Client: How does a nanobody grip a site where lysines and a glutamate lie among a tryptophan, small alanines and exposed backbone? The target is adenosylmethionine decarboxylase from Chloroflexota.

Target: MHLVIDGHDCDTKILQNQKLITTFLEELPNKIGMSKLMSPKVNKYAAKNEEDWGISGFVIIAESHISVHTFPARKYINIDVFSCKNFNVKEIISEVKKYFKLKNVKYWKINRGINTISTNNSNQSLE

Starting nanobody: QVQLQESGGGLVQAGGSLRLSCAASGNLSSIDRMGWYRQAPGKEREFVAAIFDDGKTNYADSVKGRFTISRDNAKNTVYLQMNSLKPEDTAVYYCASGAGDYWGQGTQVTVSS

In silico complex, binder last:
Amino acid sequence: MHLVIDGHDCDTKILQNQKLITTFLEELPNKIGMSKLMSPKVNKYAAKNEEDWGISGFVIIAESHISVHTFPARKYINIDVFSCKNFNVKEIISEVKKYFKLKNVKYWKINRGINTISTNNSNQSLE
Amino acid sequence: QVQLQESGGGLVQAGGSLRLSCAASGNLSSIDRMGWYRQAPGKEREFVAAIFDDGKTNYADSVKGRFTISRDNAKNTVYLQMNSLKPEDTAVYYCASGAGDYWGQGTQVTVSS
């Protein structure tokens, strides 16, 4: 299952908080019942376009990953949660809102991985 | 609360140099990115340069190779070394923190032809 999350109208100070982003990537795997394979990697990104600078981070979990990209000048955050296993989407959205104090959240879930190669091909016939 | 104070502006001839300083004071618990912006009369404020606390930098194309941003984290001060100045660099120069969370009052730079 692949959950993609957009946060809009974010608090710019929160989006610049590298410690908070690192803590989120450290703690979220345990909350979704998954083990980290590494310590989170979090870097500042100066960007060529002044509006696109921010903080980017990820952590690898088992056969999956969690990533975060912030865009403080755009008041925008995106978060990817990919796992070969199913996870509680509502719980993850609740945690993400709590960590980043998000009010304007959109998300999409995409079935990928082992579940899409079952004997049922309905998830593979998209344009 | 963070206060930003610019200094080092003035009048200079084309081809000359100036060094701007921006001193930060107040609650400095998280000033990771500092930047310089400028506004010429009748124009919108534009990005000049930025520097992170780890030394990563970014510059507007119009100033690359002429301007150098630097910082002294121990003094909580950011500098803009402006070389090969042109009349089109004439503006009020502002120091800002983060995504424009805090702004200084500005310092005038005037480049005569």

Consultant: It has to pair charges, cover greasy surface and satisfy backbone groups at once. The site spans helical residues Thr12, Lys13, Gln16 and Pro72, strand residues 44–46 and 53–55, and loop 47–50. Numbering is sequential along each chain, with no antibody scheme. All structures and binding changes here are computed predictions, not measurements.

Client: Call the best design so far the template. The binder's Asp54, in CDR2, grazes the target's Lys44. Would Asp54Tyr hurt binding?

Consultant: Yes, it's predicted to hurt, and the variant has no reliable placement on the target. Losing a negative charge near the lysine may matter in this setting.

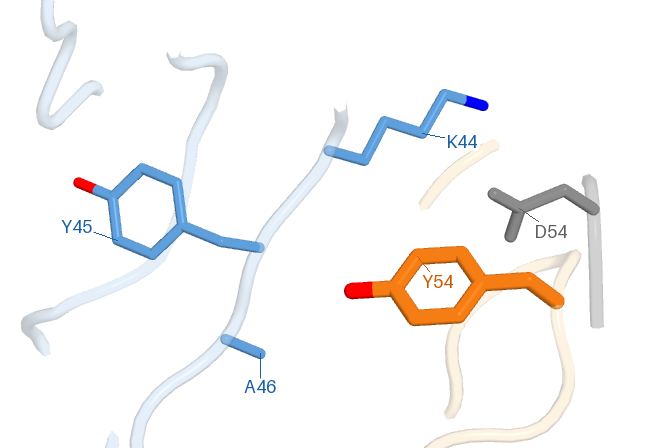
Asp54Tyr beside the target's Lys44, Tyr45 and Ala46, with the old side chain gray, the new one orange and target residues blue. Dashes in these pictures mark polar contacts in a single prediction; a bond that most other predictions lack is treated as absent in the text.

Client: Asn58, also in the binder's CDR2, hydrogen-bonds to the backbone of the target's Ala47. Is Asn58His worse than the template?

Consultant: Yes, it is predicted to be worse. Its position on the target is uncertain, so I can't say whether the bulkier ring keeps that bond.

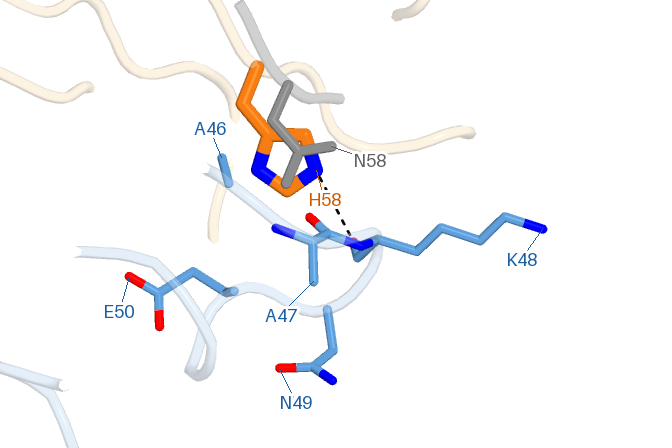
Asn58His near the target's Ala46 through Glu50.

Client: The binder's Lys56, in CDR2, only brushes the target's Lys44 and Ala46. Does Lys56Phe lose or gain affinity?

Consultant: It loses a great deal of predicted affinity, with no dependable binding arrangement. Such light contacts don't explain that, though a rigid ring may fit poorly where a flexible, charged chain sits.

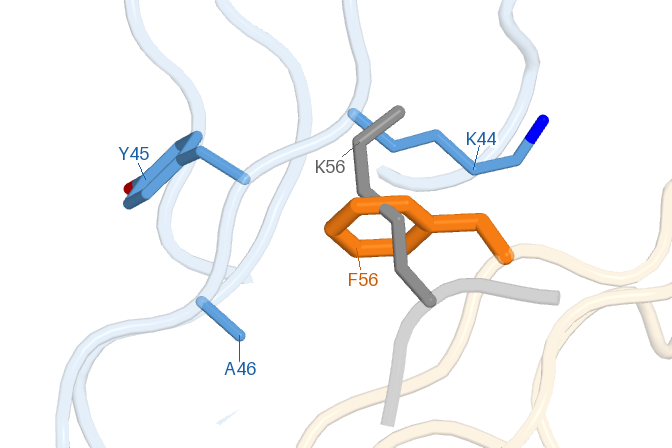
Lys56Phe near the target's Lys44, Tyr45 and Ala46.

Client: Phe52, in the binder's CDR2, rests against the target's Lys44, Tyr45, Ala46 and Trp53. Would Phe52Gly hurt?

Consultant: Yes, it's predicted to hurt badly, and no convincing complex emerges. Glycine has no side chain, so the nonpolar patch under the ring presumably goes uncovered.

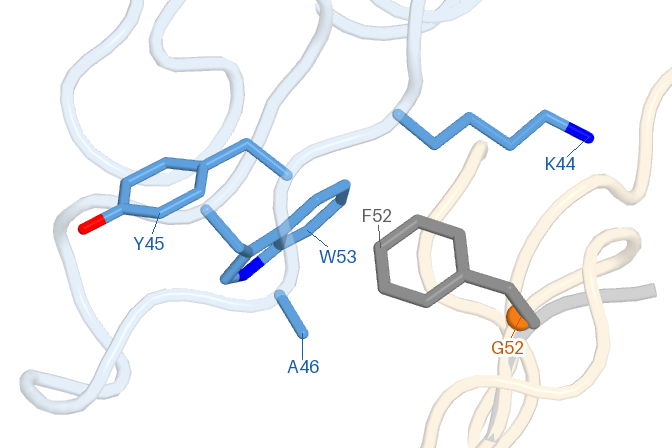
Phe52Gly, laid onto the earlier design's pose, with the target's Lys44, Tyr45, Ala46 and Trp53.

Client: In CDR3, the binder's Asp101 hydrogen-bonds to the target's Thr12 and Gln16 and leans on Lys13. Is Asp101Glu worse?

Consultant: No, it is predicted to be better, and it becomes the template. Glu101 has the same partners, so the contacts alone don't explain the gain. Its extra methylene may let the carboxylate reach the helix with less strain.

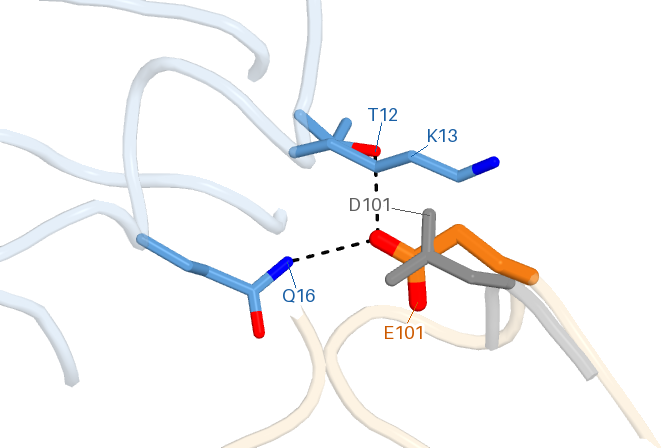
Asp101Glu with the target's Thr12, Lys13 and Gln16.

Client: With Glu101 in place, the binder's Asn58 still bonds to the target's Ala47 backbone. Does Asn58His lose or gain affinity here?

Consultant: It loses predicted affinity. His58 keeps the bond and adds contact with the target's Ala46. However, the binder's framework Tyr37 loses its hydrogen bond to the target's Glu50, and Phe52 leaves the target's Lys44. Those losses may outweigh the addition here.

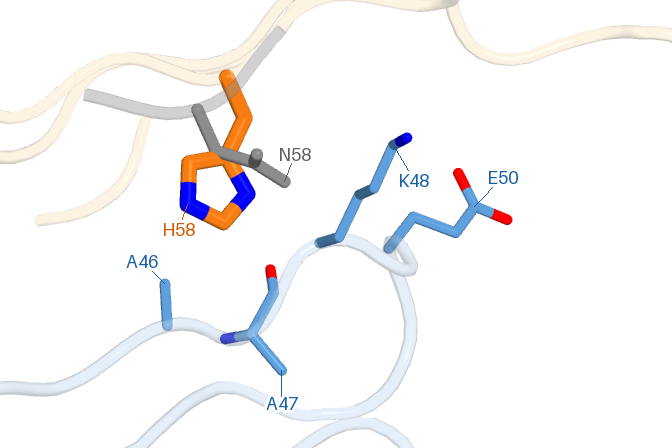
Asn58His with the target's Ala46, Ala47, Lys48 and Glu50.

Client: The binder's Lys56 still just skims the target's Lys44 and Ala46. Would Lys56Phe hurt this template?

Consultant: Yes, it's predicted to hurt severely, again without a trustworthy placement. The repeat suggests that light contact doesn't make a position free to change.

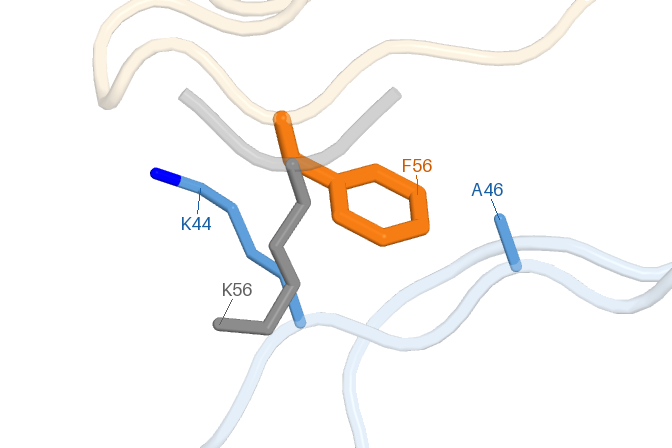
Lys56Phe beside the target's Lys44 and Ala46.

Client: The binder's Phe52 now lies against the target's Lys44, Ala46 and Trp53. Is Phe52Arg worse?

Consultant: Yes, far worse in the prediction, with no settled position. Arginine offers bulk, but it probably brings a positive charge onto nonpolar surface next to a lysine.

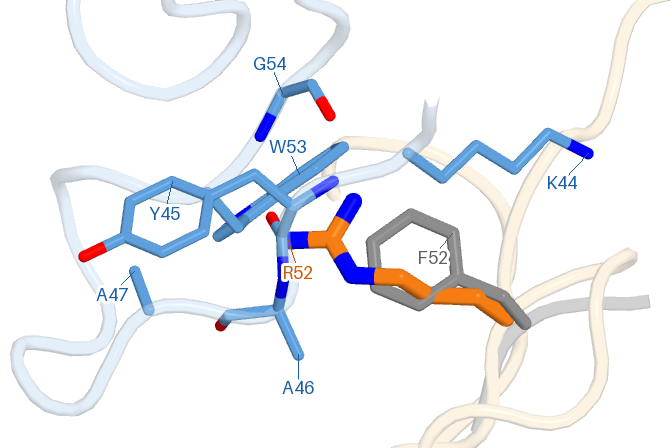
Phe52Arg, laid onto the earlier design's pose, with the target's Lys44 through Ala47, Trp53 and Gly54.

Client: In the binder's CDR2, Asp53 forms a salt bridge with the target's Lys44, Asp54 grazes that lysine, and Asn58 bonds to the Ala47 backbone. Do Asp53Asn, Asp54Tyr and Asn58His together lose or gain affinity?

Consultant: They gain predicted affinity, and all three enter the template. Asn53 hardly reaches the target's Lys44, but Tyr54 lies against it and hydrogen-bonds to the Tyr45 backbone. His58 keeps the Ala47 bond and meets Glu50. The binder's Tyr37 bond to Glu50 and Phe52 contact with Lys44 disappear.

Tyr54 and His58 each fare worse alone on earlier templates, so the changes may depend on one another, perhaps letting the loop settle differently along the strand. No single one can take the credit.

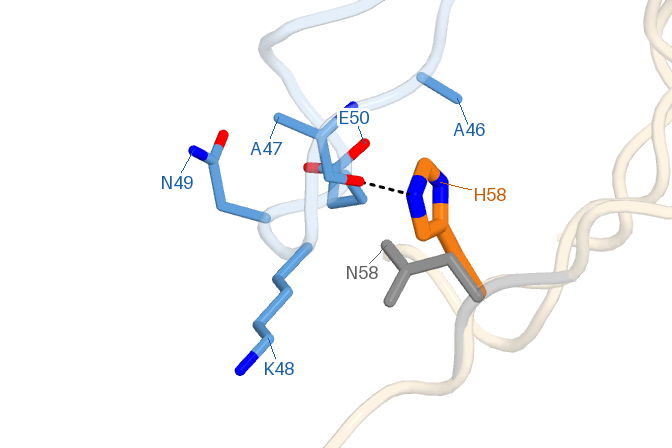
Asn58His, with the old binder laid onto the new pose, near the target's Ala46 through Glu50.

Client: So the binder's Tyr54 holds the target's Lys44 and Tyr45, His58 holds Ala47 and Glu50, and Glu101 holds Thr12, Lys13 and Gln16. Would Tyr54Asp, His58Asn and Glu101Asp together hurt?

Consultant: Yes, they're predicted to hurt greatly, leaving no credible complex. This is the starting binder with only Asp53Asn, which suggests that giving up the salt bridge needs support from the other changes.

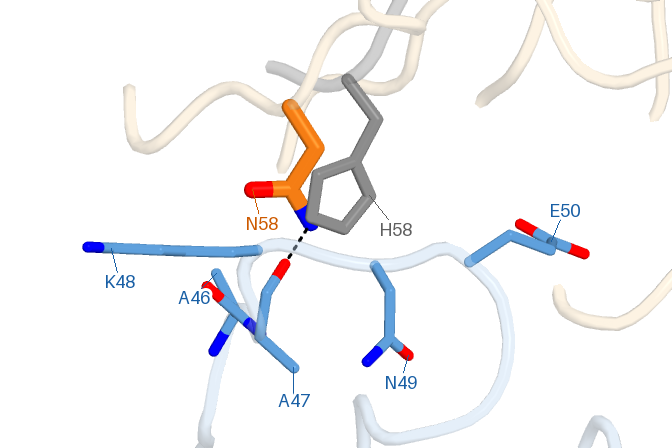
His58Asn near the target's Ala46 through Glu50.

Client: In CDR1, the binder's Asp32 presses against the target's Lys44 and forms a salt bridge with it. Is Asp32Leu worse?

Consultant: No, it is predicted to be better, and Leu32 joins the template. It nestles against the target's Gln16, Lys44 and Trp53, while the binder's Asn53 gains a hydrogen bond to Lys44. Covering the tryptophan and the lysine's hydrocarbon stem probably repays the lost salt bridge, which is often weak when exposed to water.

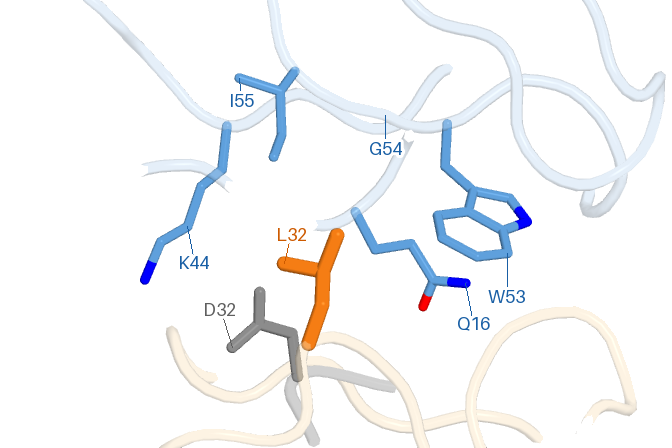
Asp32Leu with the target's Gln16, Lys44, Trp53, Gly54 and Ile55.

Client: The binder's Phe52 now covers the target's Ala46 and Trp53. Does Phe52Ile lose or gain affinity?

Consultant: It loses heavily in predicted affinity. Ile52 touches the same residues, while the binder's Leu32 gains contact with the target's Ile55 and His58 bonds to the Lys48 backbone. Only the Asn53 bond to Lys44 goes, which hardly explains so large a drop. Since glycine and arginine also fare badly, the flat aromatic shape seems to matter.

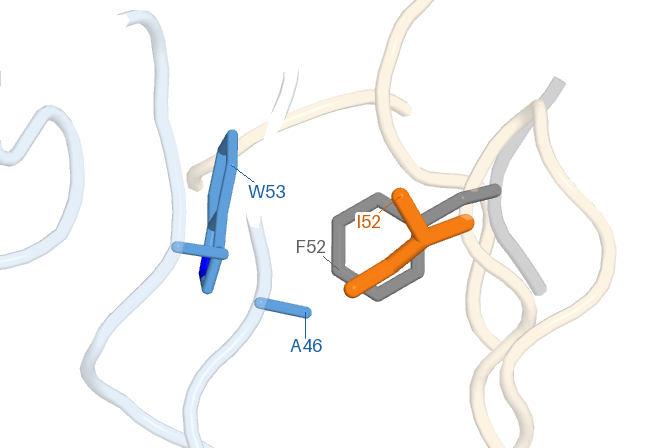
Phe52Ile with the target's Ala46 and Trp53.

Client: Arg33, in the binder's CDR1, forms a salt bridge with the target's Glu50 and lies on Trp53. Phe52 covers Ala46 and Trp53, and Tyr54 touches Lys44 and bonds to the Tyr45 and Ala46 backbone. Would Arg33Ser, Phe52Ile and Tyr54Arg together hurt?

Consultant: Yes, they're predicted to hurt a lot, and the placement becomes unreliable. Phe52Ile is already costly alone, so the shares of the other two are unknown.

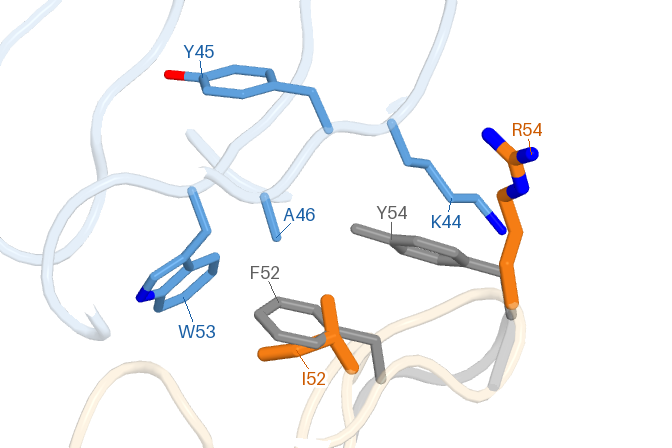
Tyr54Arg and Phe52Ile, laid onto the earlier design's pose, with the target's Lys44, Tyr45, Ala46 and Trp53.

Client: Take just the binder's Arg33, against the target's Glu50 and Trp53. Is Arg33Leu worse?

Consultant: Yes, it is predicted to be much worse, with no clear way of sitting on the target. Leucine might cover tryptophan, but it can't pair with glutamate. Arginine probably suits this spot because it does both.

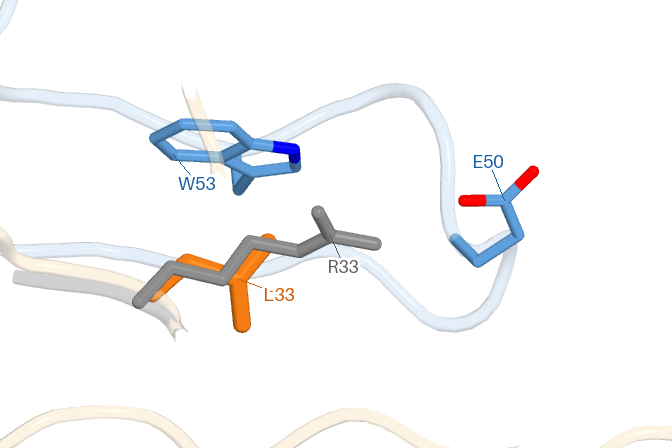
Arg33Leu, laid onto the earlier design's pose, with the target's Glu50 and Trp53.

Client: The binder's Tyr54 lies along the target's Lys44 to Ala46. In CDR3, Ala99 tucks against the target's Thr12, Trp53 and Pro72, and Tyr102 touches and hydrogen-bonds to Lys13. Do Tyr54Ile, Ala99Leu and Tyr102Lys together lose or gain affinity?

Consultant: They lose much predicted affinity, and no firm arrangement appears. Isoleucine lacks a hydrogen-bonding side chain, leucine may crowd the alanine's niche, and lysine brings like charges together. These possibilities can't be separated here.

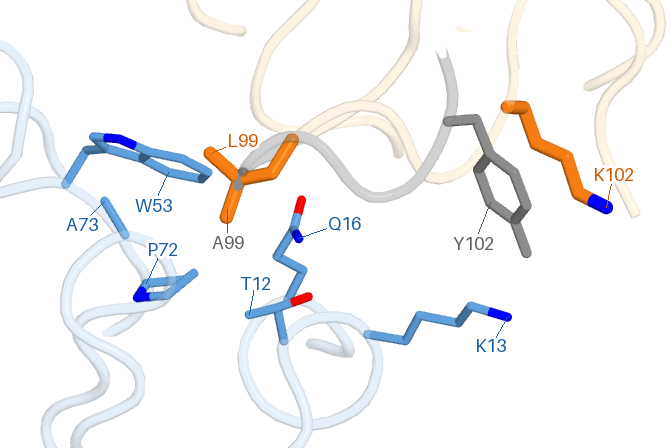
Ala99Leu and Tyr102Lys with the target's Thr12, Lys13, Gln16, Trp53, Pro72 and Ala73.

Client: Would Tyr102Arg alone hurt, given the binder tyrosine's contact and bond with the target's Lys13?

Consultant: No, the prediction shows no real effect, and the template stays. Arg102 makes no lasting contact with the target, so the tyrosine's bond apparently contributes little.

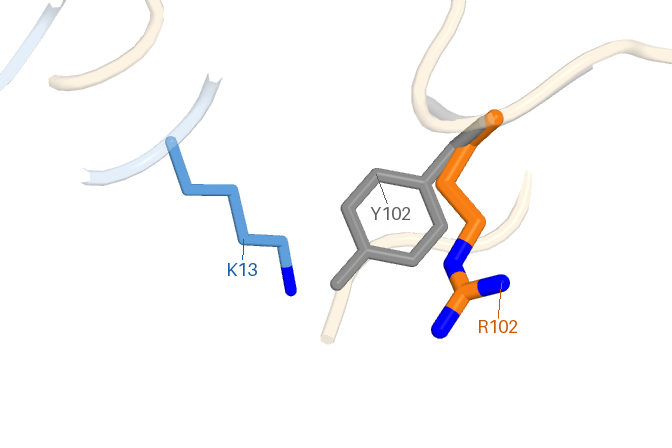
Tyr102Arg near the target's Lys13.

Client: Is Tyr102Met worse, replacing that same partner of the target's Lys13?

Consultant: No, it is predicted to be about equivalent, and Tyr102 stays. Met102 doesn't hold on to the target either. With both charged and nonpolar replacements tolerated, this position looks peripheral.

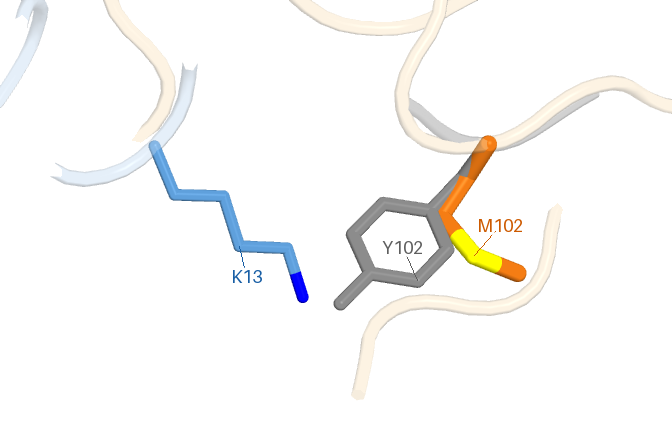
Tyr102Met near the target's Lys13.

Client: Which design comes out best overall?

Consultant: The one carrying Asp32Leu, Asp53Asn, Asp54Tyr, Asn58His and Asp101Glu. It is predicted to bind far better than the start, with a confidently modelled interface.

Final nanobody: QVQLQESGGGLVQAGGSLRLSCAASGNLSSILRMGWYRQAPGKEREFVAAIFNYGKTHYADSVKGRFTISRDNAKNTVYLQMNSLKPEDTAVYYCASGAGEYWGQGTQVTVSS

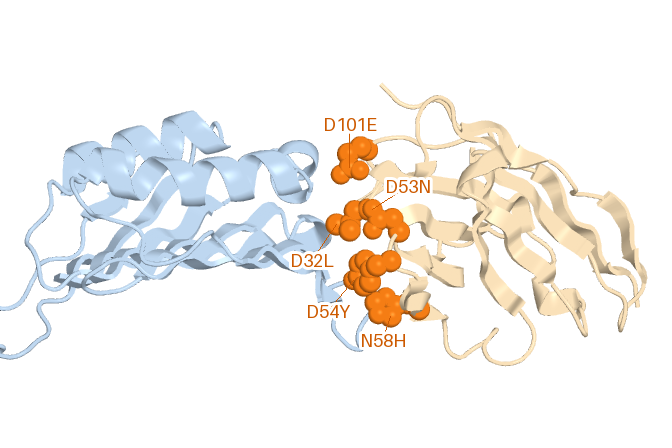
The whole final complex, with the target pale blue, the binder pale orange and side chains that differ from the start as orange spheres.

Client: What does this target want from a binder?

Consultant: The predictions favor covering the target's Trp53 with complementary shapes: the binder's aromatic Phe52, nonpolar Leu32, and Arg33, whose charge also pairs with the target's Glu50. The binder's small Ala99 and framework Phe47 add contact, though neither is changed alone.

Along the target's Lys44 to Ala47, they favor hydrogen bonding and close packing from the binder's Asn53, Tyr54 and His58, taken as a set. Lys56 belongs there too, bonding to the target's Ala46 backbone in the final design. At the target's Thr12 and Gln16, they prefer glutamate to aspartate at binder position 101, while position 102 is forgiving.

They argue against losing the ring at binder position 52, removing the charge at 33, putting phenylalanine at 56, or adopting the CDR2 changes singly. Nor do they favor keeping every salt bridge, since the best predicted design holds the target's Lys44 with neutral side chains.